Side-chain choices in a minibinder for a Hymenobacter VapC45 PIN-like domain

A phenylalanine on a strand, with an arginine and an aspartate on nearby helices, marks this site on the target, the VapC45 PIN like domain-containing protein from Hymenobacter.

Target sequence: MSLEPQPDPVFFLDRTVATPRVQAALREQQTAFVSHADLFRPETPDTEWLPAVAARGLCVLTQERRIRYNPLEQQALLASGAGTFIIVAKGLTSAELAACVVRALPRLHRFASRTPRPFLAKVYVDGSVQLLSSPS

Starting binder, a helical minibinder of 68 residues: QDEAVWKLLELLLAARRQGEPGRRELERFVRRVGRRDPEVRRLAARARDRFGLKSERFRRLVRRFARQ

Structure prediction before any mutation:
Amino acid sequence: MSLEPQPDPVFFLDRTVATPRVQAALREQQTAFVSHADLFRPETPDTEWLPAVAARGLCVLTQERRIRYNPLEQQALLASGAGTFIIVAKGLTSAELAACVVRALPRLHRFASRTPRPFLAKVYVDGSVQLLSSPS
Amino acid sequence: QDEAVWKLLELLLAARRQGEPGRRELERFVRRVGRRDPEVRRLAARARDRFGLKSERFRRLVRRFARQ
């Protein structure tokens, strides 16, 4: 057991990722998370929840792959102050998504510990993580 | 209500950052609030090390705090 480790980030699962199977897999891995439904009503817009999540240091996990191609959305995410991981794999079943997230966990933790917020990073099906965008 | 959920989240995050002092503060909150409701105490104790477990029972208990 690690002695007084630096805490890993707490993930915020947006609605595209917060399936029951992903949540069960994170619990099994003893990974700290909250979901959009834990904190917000379903209709709460990104303009409201994103600043609140960012202010508390939560790292966003999402499957909104279109963000890669939308500079305004990327800038809005960066301006919020959040660290955001975008799962870019296509066509995953819920089980495959959960497996992908679990496979990525060591890299998600390492990336978040080494990369100042805000950031946008991609998560590939093999669990690898690559910076997409950051300020400066 | 959402205020109590946010307070529990903030206390869990503080416990992660601060170690023992933060854990003591989380426990004081749970004991104070859970004195009237053992279910709140049990759910909060489980969430202390494993924050993020989605539980409808936990949400109902937290909403009872916010019903002031």

Nothing here has been assayed, and every structure and effect on binding is a model's prediction. All substitutions are in the binder, and each mutant is made from and compared with the parent, the best design up to that point.

1. Q: What does R50Q, in helix 3, do? A: It brings a large predicted gain and becomes the parent. The starting binder has no reliable placement, whereas Q50 lies against target R27 and F33 and hydrogen-bonds to target D38 and the F33 backbone, partly through its own backbone. Removing a positive charge beside target R27 probably helps.

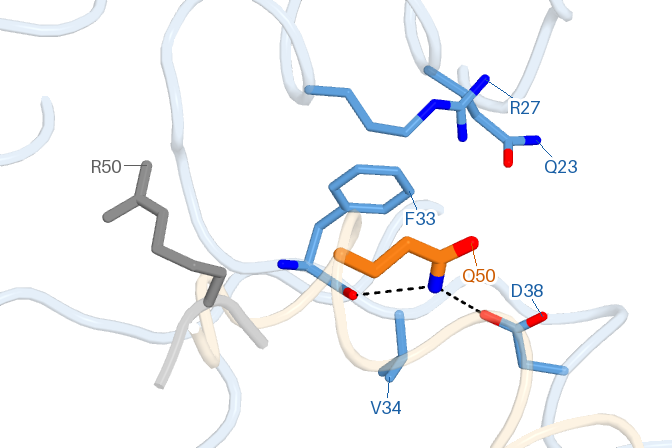
R50Q near target R27, F33 and D38, with the old binder laid onto the new pose, the old side chain gray, the new one orange and target residues blue. Here and below, any dashes link polar atoms that lie close in one sampled model; the discussion ignores those that don't recur across predictions.

2. Q: How does W6Y, in helix 1, fare? A: It comes out far behind in the prediction. W6 nestles against target L39, F40, A52 and R56, and with tyrosine the binder cannot be placed reliably. The smaller ring may cover too little of this largely nonpolar patch.

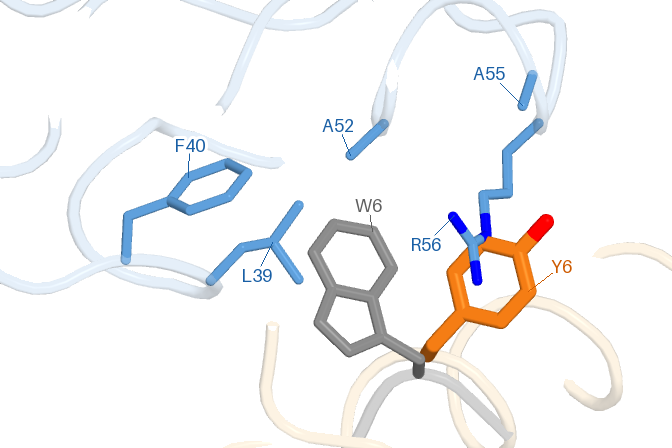
W6Y overlaid on the parent's pose, with target L39, F40, A52 and R56.

3. Q: What follows from R46G, in helix 3? A: Predicted binding is about unchanged, and the parent stays. R46 forms a salt bridge with target D38, while glycine makes no lasting contact, so this bridge appears dispensable.

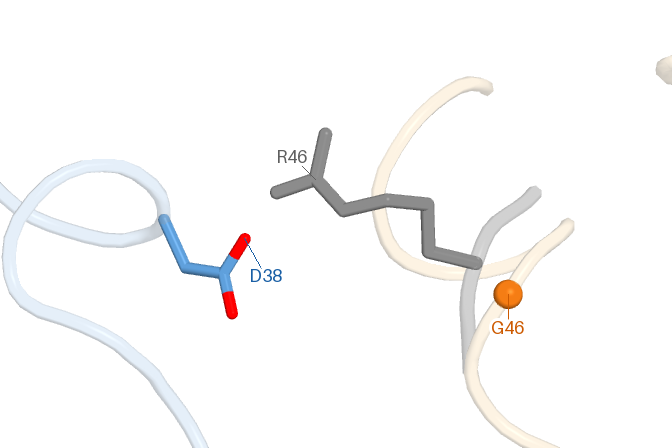
R46G beside target D38.

4. Q: What happens with W6D + L9W + L43H + D49Q? A: The mutant underperforms heavily in silico and has no dependable pose. In the parent's helix 1, W6 covers its patch and L9 touches target L39; in helix 3, L43 meets target D38 and D49 meets target R27. Putting a charge in place of W6 is a plausible cause, but the effects cannot be separated.

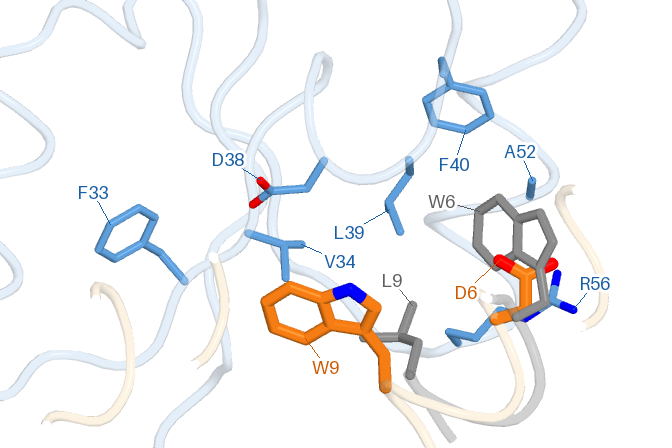
W6D and L9W overlaid on the parent's pose, with target L39, F40, A52 and R56.

5. Q: How does E10F, in helix 1, compare? A: It is predicted to weaken binding greatly. E10 forms a salt bridge with target R56, which phenylalanine cannot do, and the binder's placement becomes uncertain. This charge pair seems to matter much more than the one made by binder R46.

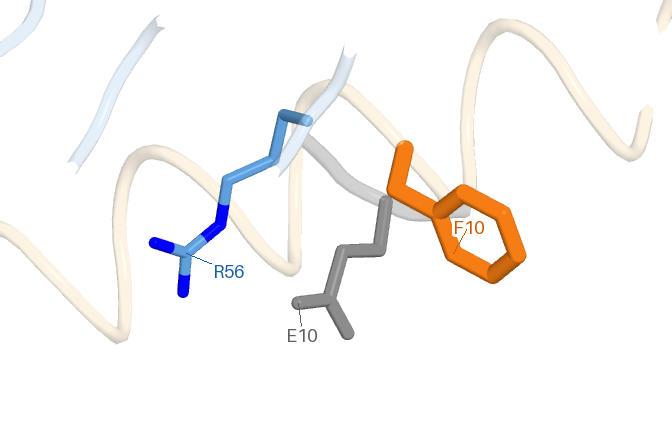
E10F overlaid on the parent's pose, with target R56.

6. Q: What is the effect of L13F + R42I + Q50F + F51I? A: The predicted loss is large, and no trustworthy pose remains. In the parent, L13 in helix 1 touches target V10 and L58; in helix 3, F51 touches target V10 and V34, Q50 bonds to target F33 and D38, and R42 has no regular partner. Reshaping so much of the interface may spoil the fit, though no single substitution can be blamed.

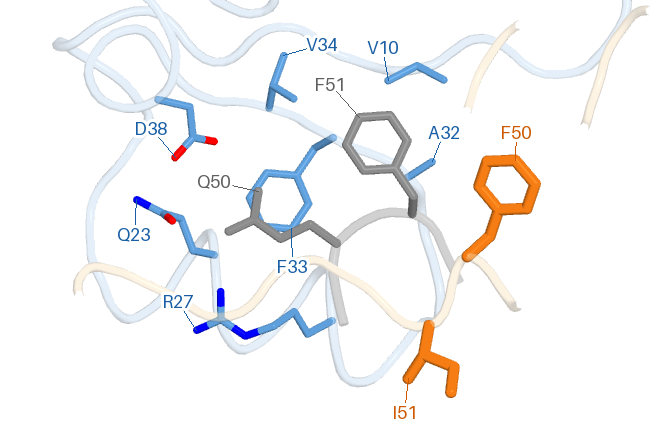
Q50F and F51I overlaid on the parent's pose, with target V10, R27, F33 and V34.

7. Q: What does F51N do? A: It falls far behind in the prediction. The F51 ring rests on target V10 and V34, and with asparagine the binder has no convincing placement. A small polar amide is probably a poor partner for these valines.

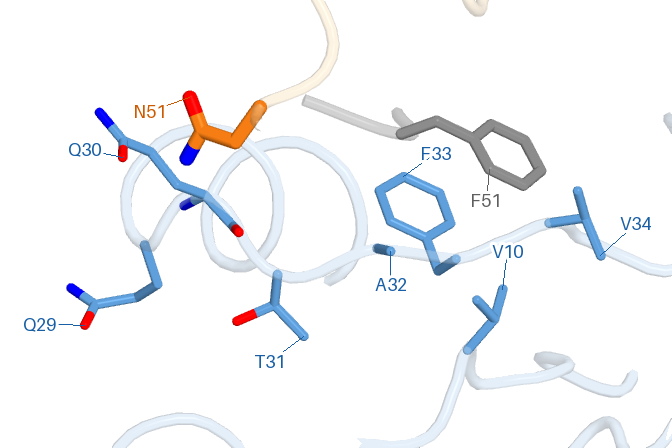
F51N overlaid on the parent's pose, with target V10, A32 and V34.

8. Q: How does D49Q fare on its own? A: It gives a large predicted loss. D49 lies against target R27, while glutamine only grazes target Q30. Binder R16 also leaves target A32, and binder Q50 loses its backbone-to-backbone bond with target F33. A negative charge near target R27 may help seat helix 3 in this parent.

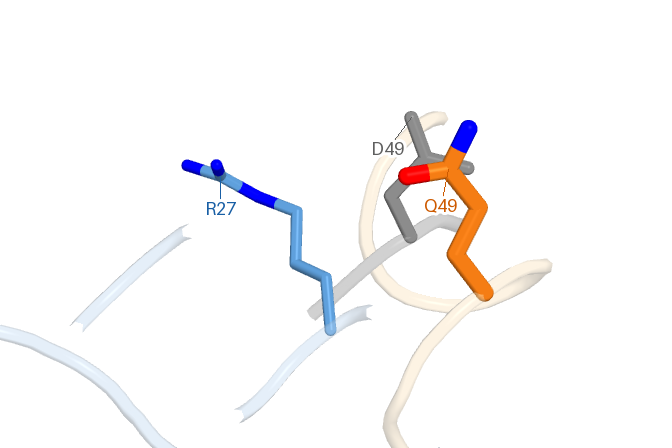
D49Q beside target R27.

9. Q: What comes of L9I + E10T + L13M + R42V? A: This mutant underperforms by a wide margin in silico and cannot be positioned with confidence. It alters the leucines facing target L39, V10 and L58, and removes the charge that pairs with target R56. The lost salt bridge would fit the E10F result, but the other substitutions may contribute.

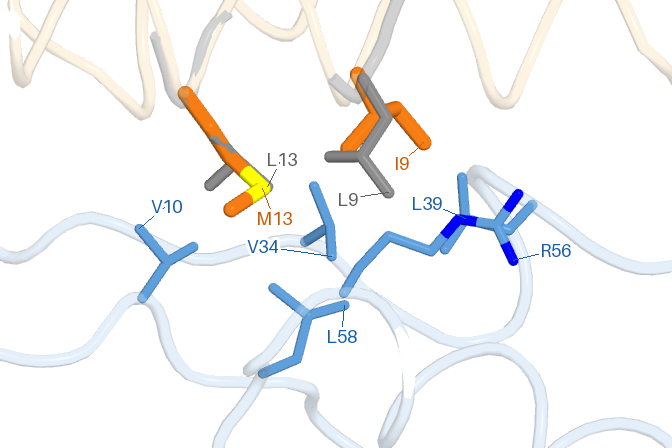
L13M and L9I overlaid on the parent's pose, with target V10, L39, R56 and L58.

10. Q: What does R48V, in helix 3, do? A: It comes out ahead in the prediction and is carried forward. Neither side chain holds a contact with the target, and binder R46 now sits near the like charge of target R27, hardly an obvious benefit. The contacts do not explain this gain.

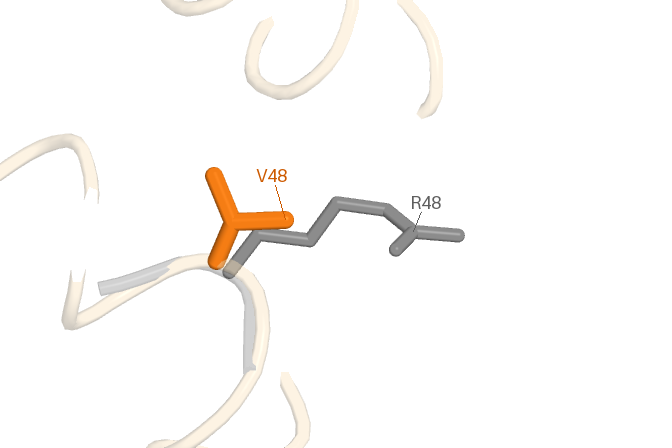
R48V, with no target residue close enough to draw.

11. Q: How does K7R, in helix 1, compare? A: It is about level in the prediction and is not kept. Neither positive side chain engages the target. Binder Q1 loses touch with target F40 and binder R46 moves away from target R27, with no evident net effect.

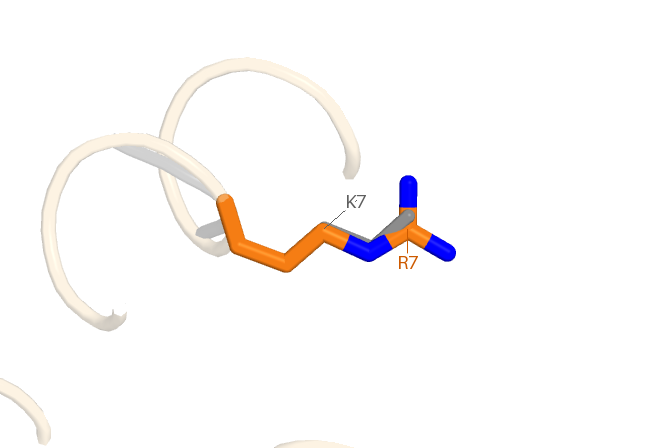
K7R, with no target residue within drawing range.

12. Q: What follows from V5W, in helix 1? A: Binding is predicted to weaken sharply. V5 just brushes target D38 and L39, whereas tryptophan presses on both and hydrogen-bonds to the D38 backbone. Binder F51 gains target A32, but binder Q1, R16 and L43 lose target F40, A32 and D38, respectively. The bulky ring may win local contacts by displacing the rest of the binder.

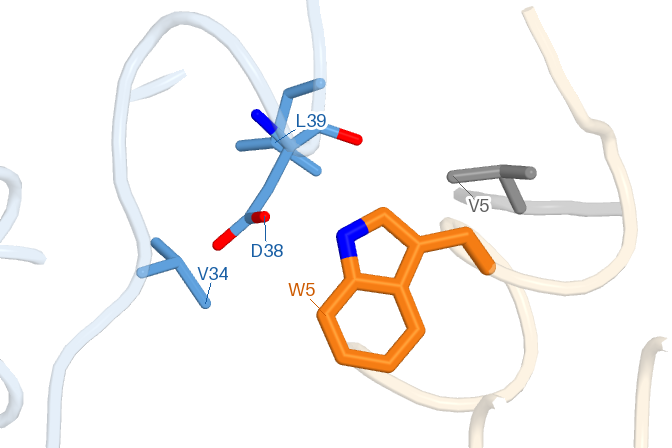
V5W with target V34, D38 and L39.

13. Q: What is the effect of V33Q, in helix 2? A: The prediction scarcely moves, and the parent stays. Neither residue has a persistent target contact, which probably explains why both are tolerated.

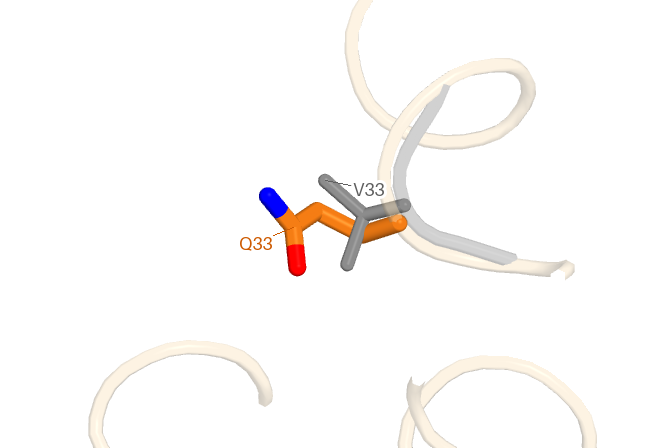
V33Q, with no target residue near enough to show.

14. Q: What about L53I, in a loop? A: It roughly ties with the parent in silico and does not replace it. The side chain stays nonpolar and the same size, and neither version keeps in touch with the target.

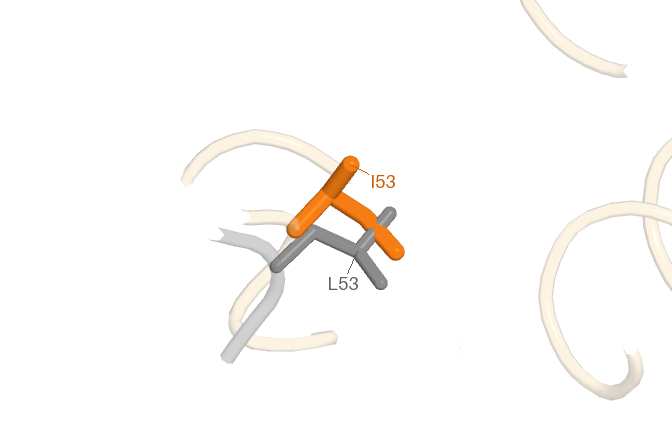
L53I, with no target residue close enough to draw.

15. Q: How does V33Q + R46K + Q50L + L53I fare? A: It outperforms the parent in silico, and all four substitutions are carried forward. L50 trades glutamine's hydrogen bonds for packing against target R27, Q30 and F33. K46 keeps the bridge to target D38 and stays near target R27, losing a bond to target Q23 but touching F33. Binder L13 and F51 gain target L58 and A32, while binder R16, L43 and D49 lose target A32, D38 and R27, respectively. V33Q and L53I, neutral alone, still make no contact, which points to position 46 or 50 without deciding between them.

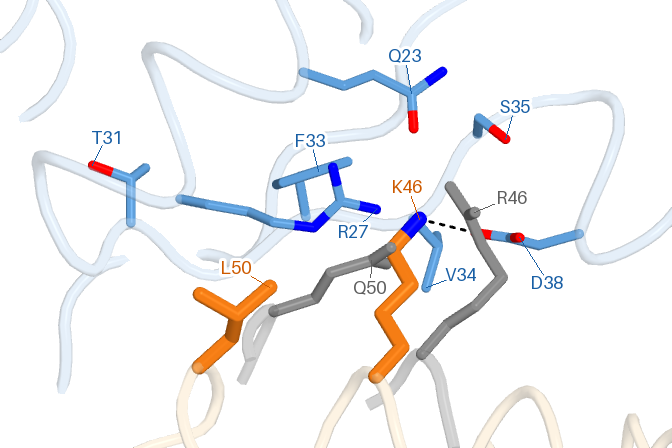
Q50L and R46K with target Q23, R27, F33 and D38.

16. Q: What does the reversal L50Q do? A: It is a predicted loss, so leucine stays. Glutamine hydrogen-bonds to target R27, D38 and the F33 backbone, but lacks leucine's contact with target Q30. Among other shifts, binder K46 leaves target F33 and binder R16 swaps target P7 for A32. This isolates a benefit of leucine, perhaps because burying nonpolar surface pays better here than making hydrogen bonds that water could also supply.

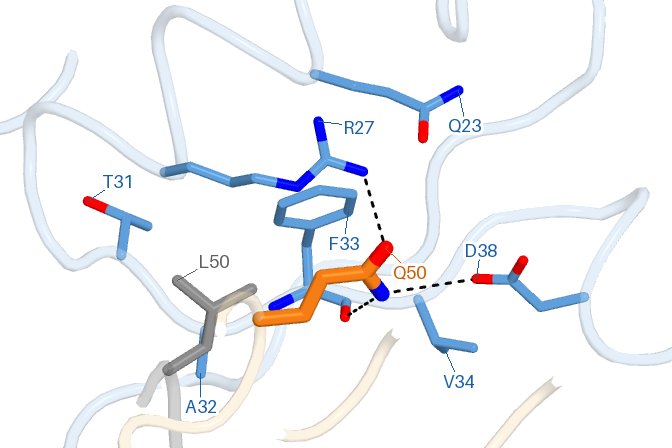
L50Q with target R27, F33 and D38.

17. Q: How does K46H compare? A: It is predicted to strengthen binding and becomes the parent. Lysine bridges to target D38 but sits near the positive target R27. Histidine gives up the bridge, stays against target F33, and hydrogen-bonds to target R27 and the F33 backbone. Since glycine here is neutral in an earlier parent, these bonds are a likelier cause than charge removal alone.

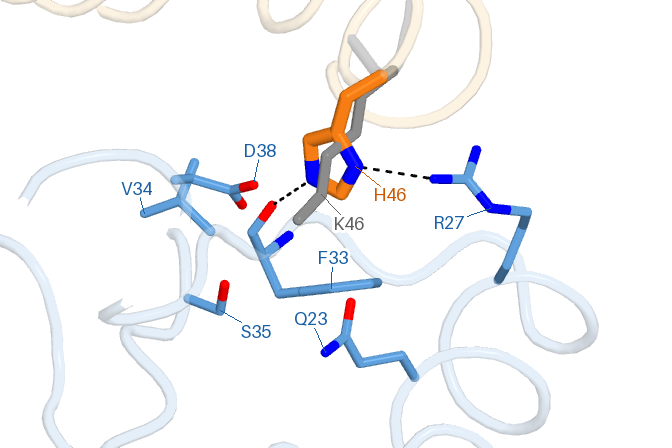
K46H with target R27, F33 and D38.

18. Q: What happens with L50R? A: The mutant comes out far behind in the prediction. Arginine still touches target R27 and F33 and adds a backbone bond to target A32, but it loses target Q30 and brings its charge close to R27. Binder H46 also loses its bonds to that arginine. Repulsion is the likely cause, and would fit the poor showing of the starting binder, which also has R50.

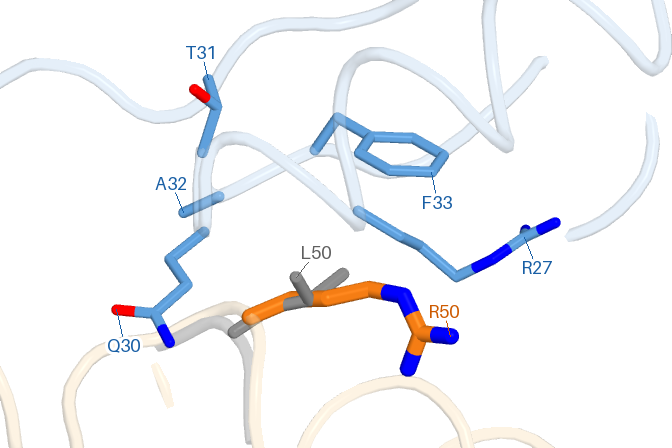
L50R with target R27, Q30, A32 and F33.

19. Q: What does Q1H, at the binder's N-terminus, do? A: Predicted binding holds about steady, and the parent stays. Q1 skims target L39 and F40; histidine settles against L39, while binder W6 loses target A52. This end of the chain seems to matter little.

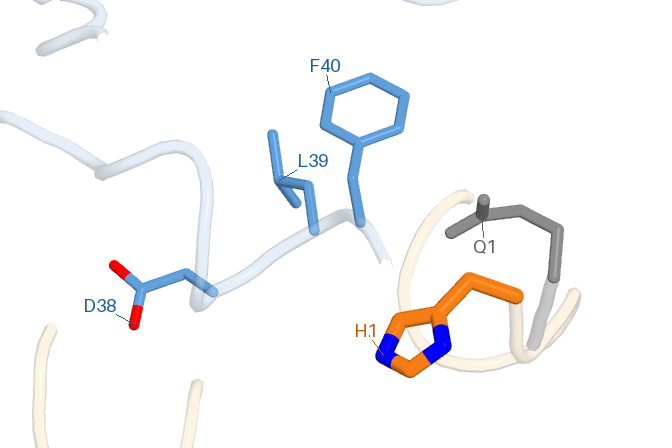
Q1H with target D38, L39 and F40.

The best design overall is mutant 17, which differs from the start by V33Q + R46H + R48V + R50L + L53I. It comes out far ahead of the start in the prediction, with a confidently modelled interface.

Final sequence: QDEAVWKLLELLLAARRQGEPGRRELERFVRRQGRRDPEVRRLAAHAVDLFGIKSERFRRLVRRFARQ

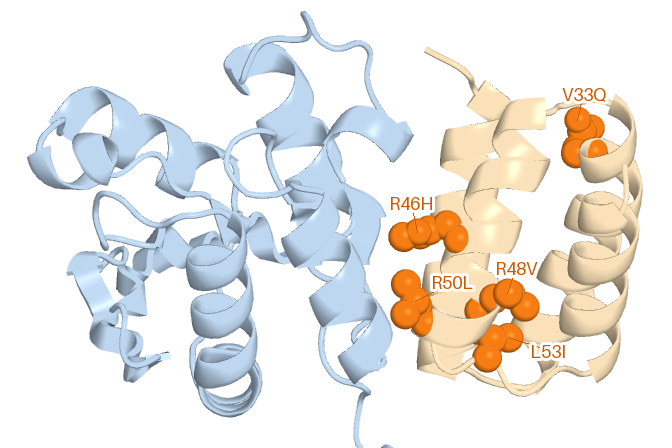
The whole final complex, with the target pale blue, the binder pale orange and side chains that differ from the start as orange spheres.

The predictions favor a binder that meets this target with two helices. On helix 1, they favor the broad ring of W6 over target L39, F40, A52 and R56, and the negative charge of E10 opposite target R56. Binder L9 and L13 add nonpolar contact with target L39, V10 and L58, although they are varied only in combinations. Binder R16, never varied, reaches target P7, V10 and the D8 backbone.

On helix 3, the predictions favor a hydrogen-bonding histidine at 46 and an uncharged residue at 50, leucine ahead of glutamine, both facing target R27 and F33. Binder F51 supplies a nonpolar ring against target V10 and A32, and binder R42 bridges to target D38 in the final model, though its worth is not tested alone. Aspartate is preferred to glutamine at 49, at least in an earlier parent, and valine to arginine at 48, for no visible reason.

The choices to avoid, by these predictions, are arginine at binder position 50, a smaller ring at 6, loss of the acid at 10, a small polar residue at 51 and a bulky ring at 5.